# Shaping a helical minibinder against an HxlR family regulator

The binder covers a varied surface on its target, a bacterial HxlR family transcriptional regulator. Arginine-rich helices, interrupted by glutamate, lie beside strands and a loop that presents a leucine and two prolines. Against this surface, the 75-residue minibinder sets its acidic first helix and part of its second.

Target sequence: MTSRRHDPDVCGVTAAISVIDGKWKTSLLWLLESGPHRPAELRRRLPGLTEKVLTQALREMEADGLVDREVYDVLPPKTVYSLTGFGRDLAEALAPLSDWGHRRLERLADSRSA

Starting binder: SEMEELEREEQELLDLIDDVIDDYEENVAEAEDEGKNGLSPEAVAAKIAKAEKIYEESMALLNKQLAEVRARMGQ

Backbone model:
Amino acid sequence: MTSRRHDPDVCGVTAAISVIDGKWKTSLLWLLESGPHRPAELRRRLPGLTEKVLTQALREMEADGLVDREVYDVLPPKTVYSLTGFGRDLAEALAPLSDWGHRRLERLADSRSA
Amino acid sequence: SEMEELEREEQELLDLIDDVIDDYEENVAEAEDEGKNGLSPEAVAAKIAKAEKIYEESMALLNKQLAEVRARMGQ
Repeated sequence: MTSRRHDPDVCGVTAAISVIDGKWKTSLLWLLESGPHRPAELRRRLPGLTEKVLTQALREMEADGLVDREVYDVLPPKTVYSLTGFGRDLAEALAPLSDWGHRRLERLADSRSA
Repeated sequence: SEMEELEREEQELLDLIDDVIDDYEENVAEAEDEGKNGLSPEAVAAKIAKAEKIYEESMALLNKQLAEVRARMGQ
């Protein structure tokens, strides 16, 4: 925390959660961590994700500064999405939370097998 | 193996075809939306004609490449 006053209604965790809301954005973040992807590749890797839902999610992530959109002016034209540095920072920040979530799933599985 | 490489090439071409179709539909929808927001009918038609030309040229190229890959997979 800096020496400046900040609005006490703003929580850093709440701010971070707000940019990964919805069903697909964490999955997109993880896929893009492995490298740049074209939209059809993302949809193929995430069954059930429609073109309209993907486009909206990627545009929101772009507006939040998490992904870059690059269009190559070739034939056929190619649109490629990749993580920004800020998006990669978020993916790294989520890794411990993912580890905690996996431990929770293990606890649930152990309870059911007992 | 050579078959695994051909299968990857085929999938890449199928993905590109999907992207070309999606780009065309999106460009047409955007042009029509701009028409509703004041863009002249002539400008709308020009944008759609451009999208159609890119679509036709892209699909011709990709379908030829896809046919060549599939012929090699069946050989």

All structures here, and all gains, losses and neutral effects, are computed rather than measured. Each mutant is built on the baseline, the best design so far, and compared with it. Target residues are identified as such, and all others belong to the binder.

## 1. p.Asp19Phe and p.Glu26Leu

Together, p.Asp19Phe and p.Glu26Leu in the first helix are predicted to impair binding severely. In the baseline, Asp19 forms a salt bridge with target Arg38 and a hydrogen bond to the backbone of target Ala40, while Glu26 pairs with target Arg59. Hydrophobic side chains can make none of these bonds, which may explain why the mutant cannot be placed reliably on the target. The baseline stands.

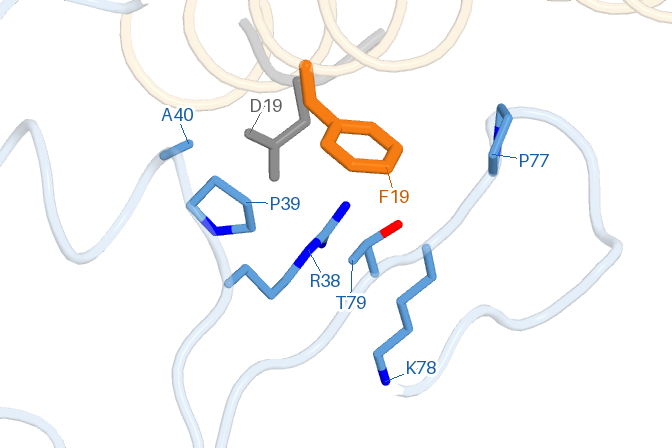
The replacement p.Asp19Phe near target Arg38 and Ala40, with the old side chain gray, the new one orange and target residues blue. These views use one predicted model apiece and draw its polar contacts as dashes; the text goes by what most predictions agree on, which may be fewer bonds.

## 2. p.Glu26Thr and p.Ala29Arg

The mutant carrying p.Glu26Thr and p.Ala29Arg ranks higher. Although Glu26 pairs with target Arg59, it also lies near the like charge of target Glu51, to which Thr26 instead forms a hydrogen bond. Ala29 has no steady partner, whereas Arg29 makes a salt bridge with that glutamate and rests against target Lys52. Glu30 takes over the pairing with target Arg59. Better charge matching is a plausible cause, even though Glu25 now approaches target Glu51. Both replacements enter the baseline.

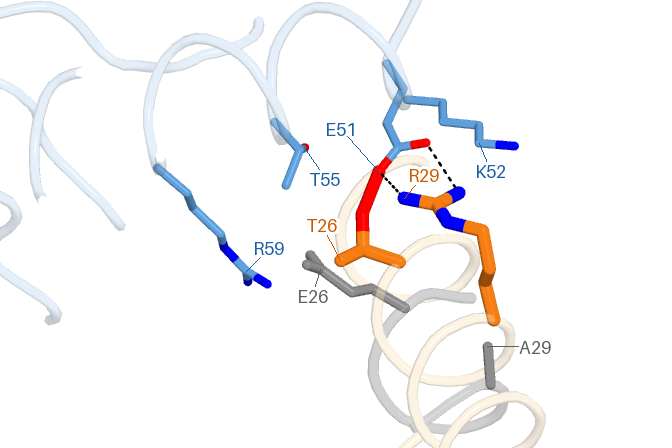
The replacements p.Glu26Thr and p.Ala29Arg with target Glu51, Lys52 and Arg59.

## 3. p.Asp22Gln and p.Ser58Phe

Combining p.Asp22Gln with p.Ser58Phe is predicted to destabilize the complex greatly. Asp22 forms a salt bridge with target Arg43, and Ser58, in the second helix, sits against target Pro76. Glutamine removes the charge and phenylalanine may crowd the loop, but no dependable bound structure emerges to test either idea. Neither is kept.

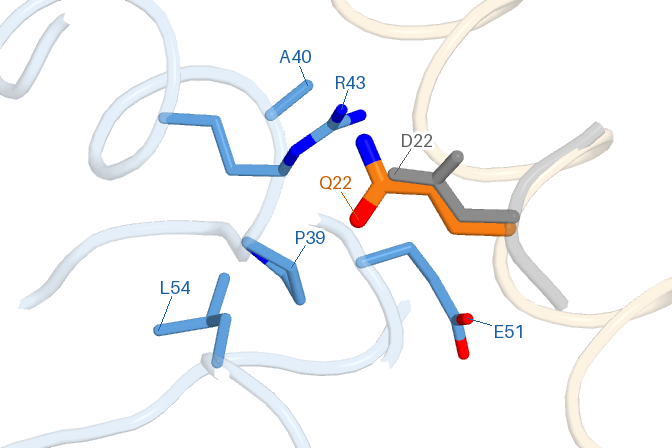
The replacement p.Asp22Gln, laid onto the baseline's pose, near target Arg43 and Glu51.

## 4. p.Asp18Leu and p.Val20Ile

With p.Asp18Leu and p.Val20Ile, the design is far inferior by the score. Leu18 packs against target Ala40, which Asp18 only grazes, and Ile20 extends the valine's contact with target Pro76 to target Pro77. Elsewhere, Gln11 and Leu16 lose their packing, and Arg29 nears the like charge of target Arg59. The added bulk may shift the first helix unfavorably, despite a new salt bridge from Asp23 to target Arg69. The baseline is unchanged.

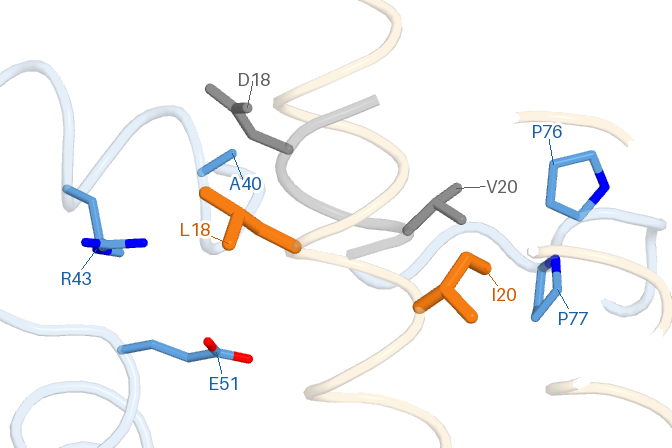
The replacements p.Val20Ile and p.Asp18Leu with target Ala40, Pro76 and Pro77.

## 5. p.Thr26Met and p.Glu30Asp

The pair p.Thr26Met and p.Glu30Asp is expected to hurt. Met26 lies against target Thr55, Arg59 and Arg69, but gives up the threonine's hydrogen bond to target Glu51. Asp30 preserves the salt bridge to target Arg59. The larger chemical change at position 26 is the likelier cause, although the comparison does not isolate it. The mutant is set aside.

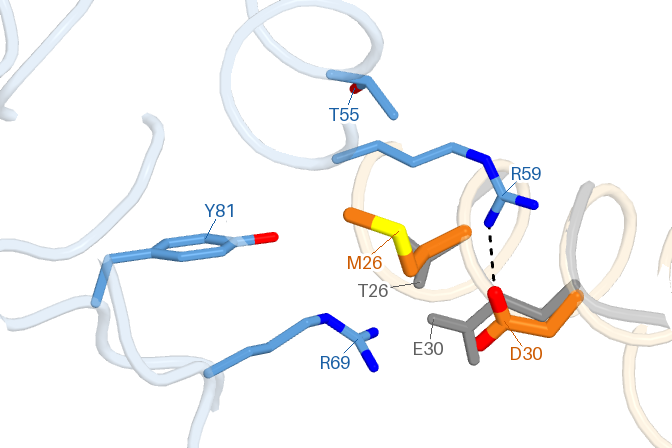
The replacements p.Thr26Met and p.Glu30Asp near target Thr55, Arg59 and Arg69, with the old binder laid onto the new pose.

## 6. p.Asp15Ser and p.Asp23Pro

A design with p.Asp15Ser and p.Asp23Pro ranks much lower and has no trustworthy bound arrangement. Serine cannot reproduce the salt bridge from Asp15 to target Arg44. Asp23 only brushes target Pro77, but proline lacks the amide hydrogen needed within a helix and may distort the binder itself. Both replacements are dropped.

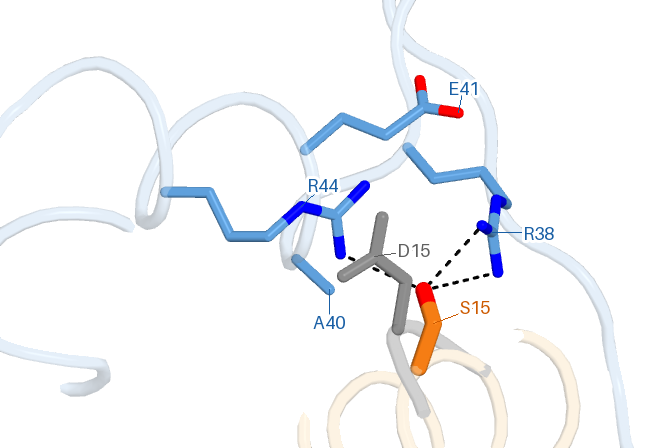
The replacement p.Asp15Ser beside target Ala40, Glu41 and Arg44.

## 7. p.Asp19Met and p.Glu25Ala

Introducing p.Asp19Met and p.Glu25Ala is predicted to impair binding greatly, and the binder's placement becomes uncertain. Alanine should relieve the repulsion between Glu25 and target Glu51. Methionine, however, cannot replace the bonds from Asp19 to target Arg38 and the backbone of target Ala40. As in mutant 1, losing this carboxylate is the probable cost. The baseline holds.

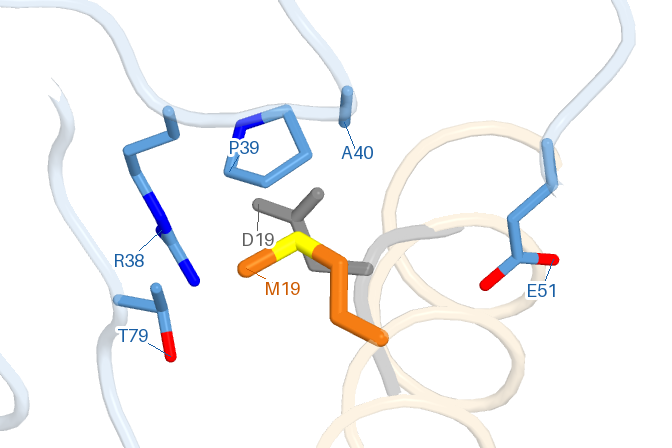
The replacement p.Asp19Met among target Arg38, Pro39 and Ala40.

## 8. p.Glu25Arg and p.Ser58Asn

The combination of p.Glu25Arg and p.Ser58Asn is expected to hurt badly. Reversing the charge at position 25 exchanges one like-charged neighbor, target Glu51, for another, target Arg43. Asn58 still touches target Pro76, but Ile54 and Glu57 lose contact with target Pro77 and Leu75, respectively. The larger side chain may be easing the second helix off the loop. Neither replacement is retained.

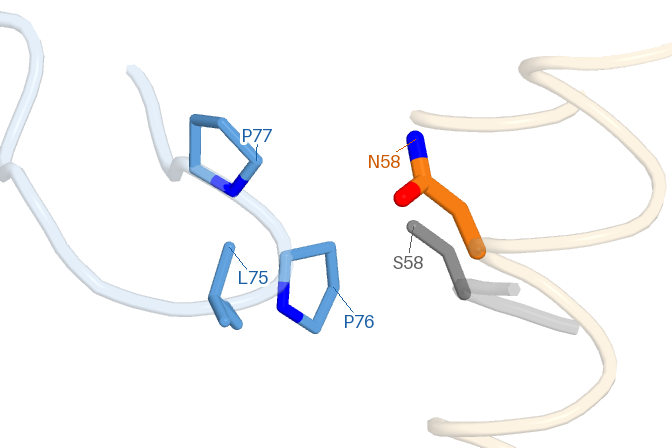
The replacement p.Ser58Asn beside target Leu75, Pro76 and Pro77.

## 9. p.Leu16Gln and p.Glu30Asp

Together, p.Leu16Gln and p.Glu30Asp are predicted to improve binding. The contacts do not show why: Gln16 lies against target Arg38 as leucine does, and Asp30 keeps the salt bridge to target Arg59. A polar amide may suit the charged surroundings of position 16 better. The presence of Asp30 here also strengthens the suspicion of methionine in mutant 5. This mutant becomes the baseline.

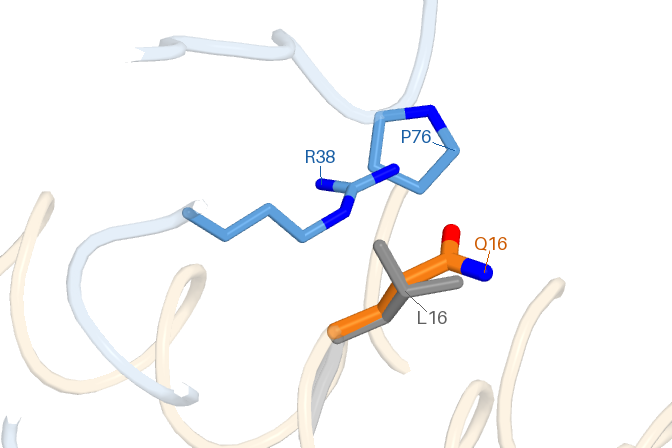
The replacement p.Leu16Gln with target Arg38 and Pro76.

## 10. p.Asp22Val and p.Asp23Ile

The adjacent replacements p.Asp22Val and p.Asp23Ile are predicted to stabilize the complex. Where Asp23 hardly reaches the target, Ile23 packs against target Pro77, Lys78 and Thr79. Val22 meets target Pro39 and stays against target Glu51. It surrenders the salt bridge to target Arg43, but Asp18, one helical turn away, takes up that role. The likely benefit is added nonpolar packing without leaving the arginine unpaired. Both replacements are carried forward.

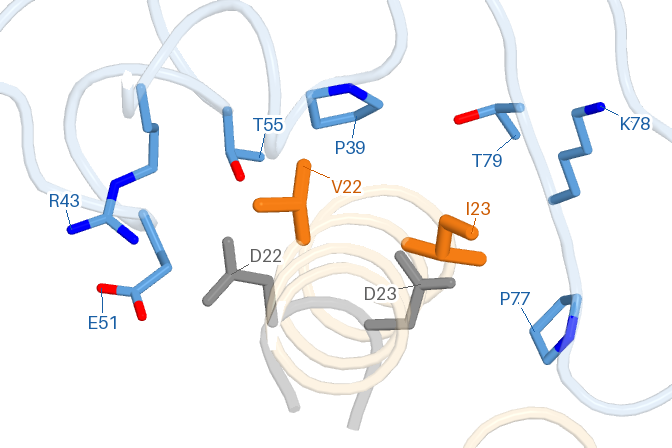
The replacements p.Asp22Val and p.Asp23Ile with target Pro39, Glu51, Pro77, Lys78 and Thr79.

## 11. p.Asp15Tyr and p.Glu25Gln

The mutant with p.Asp15Tyr and p.Glu25Gln is inferior by the score. Tyr15 offers target Arg44 packing and a hydrogen bond in place of a salt bridge. Gln25 retains the glutamate's hydrogen bond to target Thr55 and also bonds to the backbone of target Lys52. These neutral interactions may not repay the loss of negative charge against a basic surface. The baseline stays.

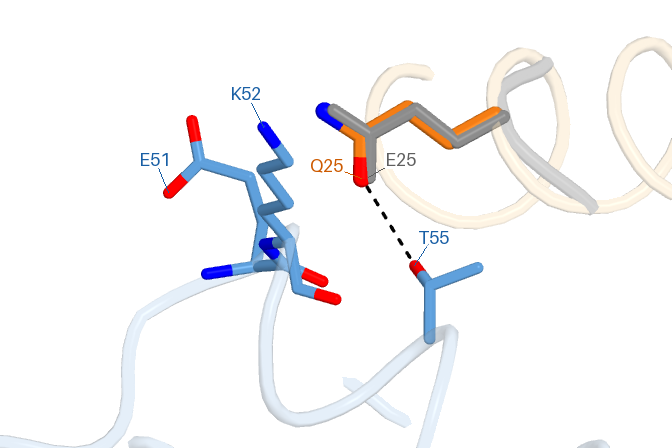
The replacement p.Glu25Gln near target Glu51, Lys52 and Thr55.

## 12. p.Asp18Leu and p.Leu62Phe

With p.Asp18Leu and p.Leu62Phe, the design ranks lower. Leu18 touches target Pro39, Ala40 and Arg43, but cannot balance the arginine's charge as aspartate does. In the second helix, Phe62 has the same partner as leucine, target Pro76. Meanwhile, Val20 loses contact with target Pro77, and Val22 with target Glu51. Either the missing salt bridge or disturbed packing could be responsible, and neither replacement is kept.

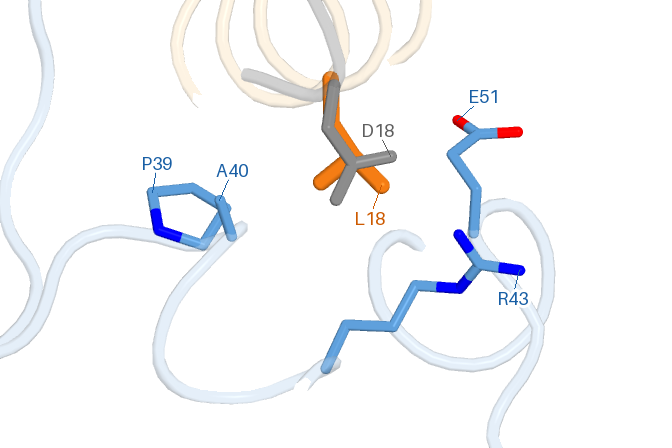
The replacement p.Asp18Leu beside target Pro39, Ala40 and Arg43.

## 13. p.Asp18Gly and p.Arg29Leu

Pairing p.Asp18Gly with p.Arg29Leu leaves predicted binding about the same. Glycine loses the salt bridge to target Arg43 but also removes a charge near target Glu51, and these effects may offset each other. In this baseline, Arg29 hydrogen-bonds to target Gln56. Leucine gives up that bond, yet preserves the packing and backbone hydrogen bond with target Arg59, neither of which requires a charged side chain. The baseline remains in place.

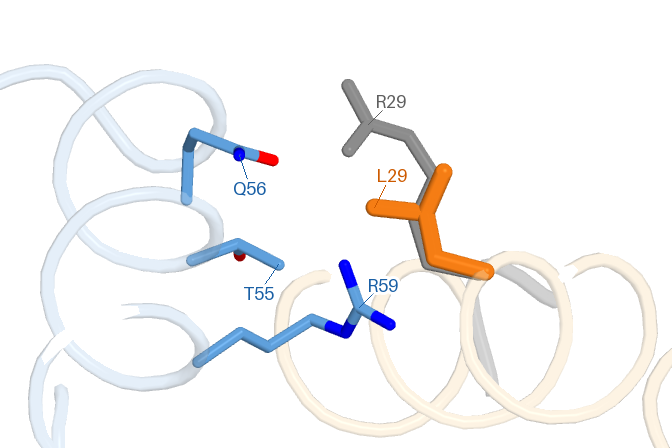
The replacement p.Arg29Leu with target Thr55, Gln56 and Arg59.

## 14. p.Asp15Gln and p.Leu62Ile

The pair p.Asp15Gln and p.Leu62Ile is predicted to destabilize the complex substantially. At position 15, the salt bridge to target Arg44 becomes a hydrogen bond. Ile62 still meets target Pro76, although branching near the backbone may suit the helix less well. Asp18, Val20 and Thr26 all lose packing contacts, suggesting that modest chemical changes can unsettle much of the interface. The mutant is discarded.

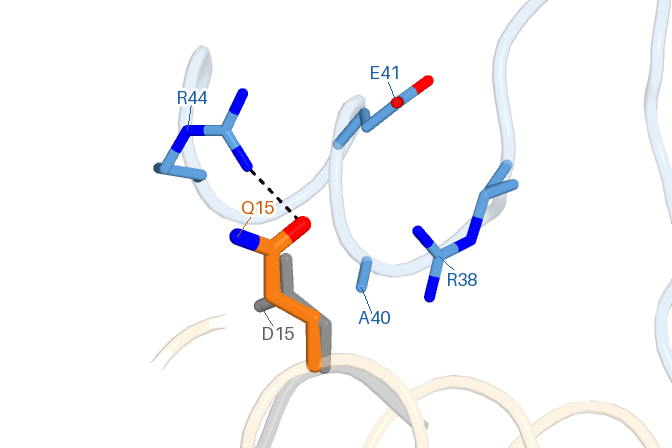
The replacement p.Asp15Gln near target Ala40 and Arg44.

## 15. p.Glu12Leu and p.Asp18Pro

Introducing p.Glu12Leu and p.Asp18Pro is expected to hurt severely, and no reliable complex is obtained. Glu12 and Asp18 form salt bridges with target Arg38 and Arg43, respectively, which neither new residue can do. Since mutant 13 tolerates losing Asp18, helix distortion by proline or the loss of Glu12 is the more plausible cause. The baseline is retained.

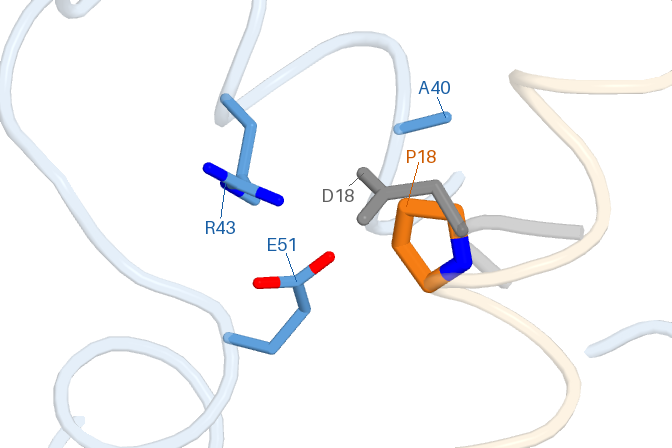
The replacement p.Asp18Pro with target Ala40, Arg43 and Glu51.

## 16. p.Asp19Trp and p.Val22Ser

The design bearing p.Asp19Trp and p.Val22Ser ranks far lower, and its position on the target is unresolved. Tryptophan puts a bulky ring where Asp19 bonds to target Arg38 and the backbone of target Ala40. Serine offers less nonpolar surface than valine for target Pro39. Both changes may contribute, and neither is adopted.

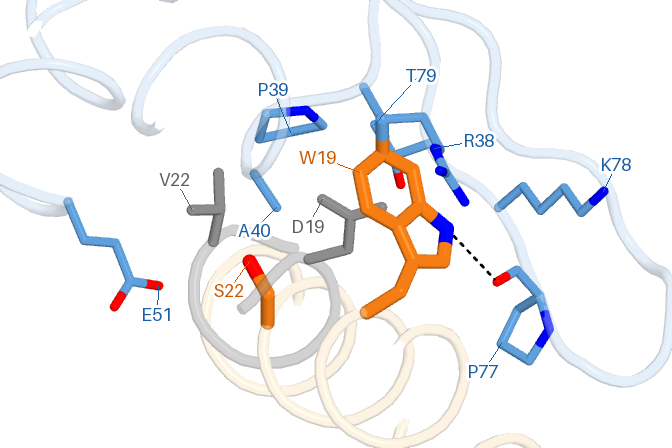
The replacements p.Asp19Trp and p.Val22Ser near target Arg38, Pro39, Ala40 and Glu51.

## 17. p.Asp15Tyr and p.Arg29Gln

Combining p.Asp15Tyr and p.Arg29Gln is predicted to impair binding. Tyr15 again trades the salt bridge with target Arg44 for packing and a hydrogen bond. Gln29 stays against target Arg59 but lacks the hydrogen bonds that Arg29 makes to target Gln56 and Arg59. The parallel with mutant 11 points toward position 15 without proving it. The baseline does not change.

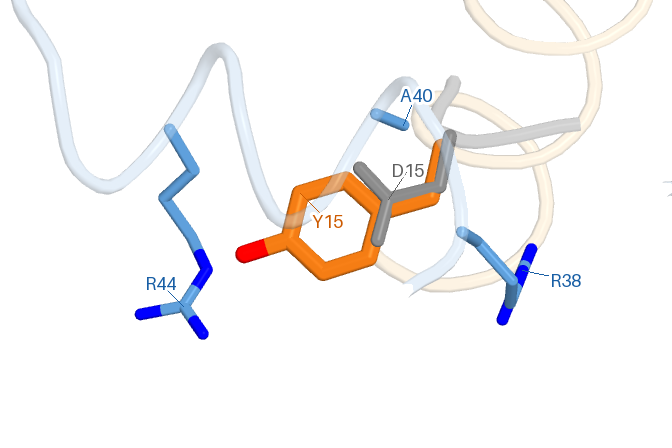
The replacement p.Asp15Tyr beside target Arg38, Ala40 and Arg44.

## 18. p.Asp18Lys and p.Ile21Lys

With p.Asp18Lys and p.Ile21Lys, the mutant is inferior by the score. Lys18 keeps contact with target Ala40 but loses the salt bridge to target Arg43. Lys21, like isoleucine, merely rests against target Glu51, and Glu25 loses its hydrogen bond to target Thr55. Extra positive charge without a salt bridge probably suits this basic surface poorly. Neither replacement is kept.

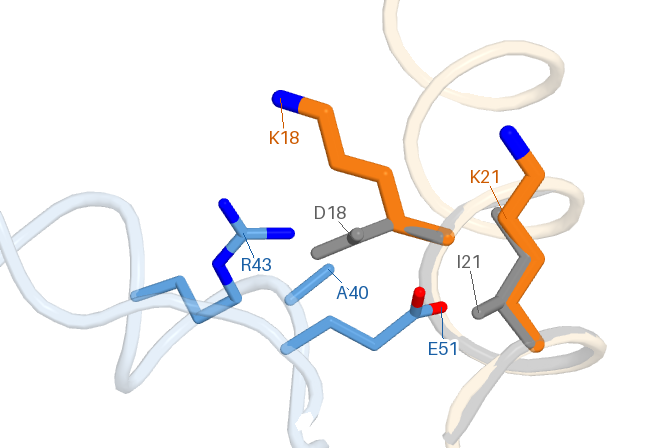
The replacements p.Asp18Lys and p.Ile21Lys with target Ala40, Arg43 and Glu51.

## The design and its interface

Mutant 10 is the best design overall and ranks far higher than the start, with a confidently predicted interface. It carries p.Leu16Gln, p.Asp22Val, p.Asp23Ile, p.Glu26Thr, p.Ala29Arg and p.Glu30Asp.

Final binder: SEMEELEREEQELLDQIDDVIVIYETNVRDAEDEGKNGLSPEAVAAKIAKAEKIYEESMALLNKQLAEVRARMGQ

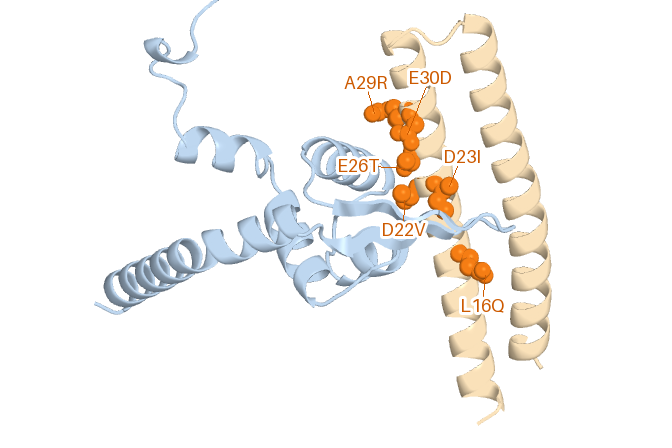
The final complex, with the target pale blue, the binder pale orange and side chains that differ from the start as orange spheres.

Because the replacements come in pairs, preferences at single positions are inferences. The predictions favor a first helix whose acidic side chains meet the target's arginines: Glu12 and Asp19 at target Arg38, Asp15 at target Arg44, Asp30 at target Arg59 and Arg69, and Asp33 at target Arg59. The evidence is strongest for Asp15 and Asp19, since every mutant lacking either ranks lower. Asp18 and Arg29 appear more negotiable, as glycine and leucine together replace them with little effect.

Between these charges, the predictions favor branched nonpolar residues, with Val22 against target Pro39 and Ile23 against target Pro77, Lys78 and Thr79. Neutral polar residues are preferred at positions 16 and 26. Around the target's proline loop, they favor keeping Val20, the small Ser58 and Leu62, supported by Ile54, Glu57 and Leu61.

The predictions disfavor proline within the first helix, larger or differently branched side chains against the loop, added positive charge near target Arg43 and, most consistently, giving up the aspartate at position 15 or 19.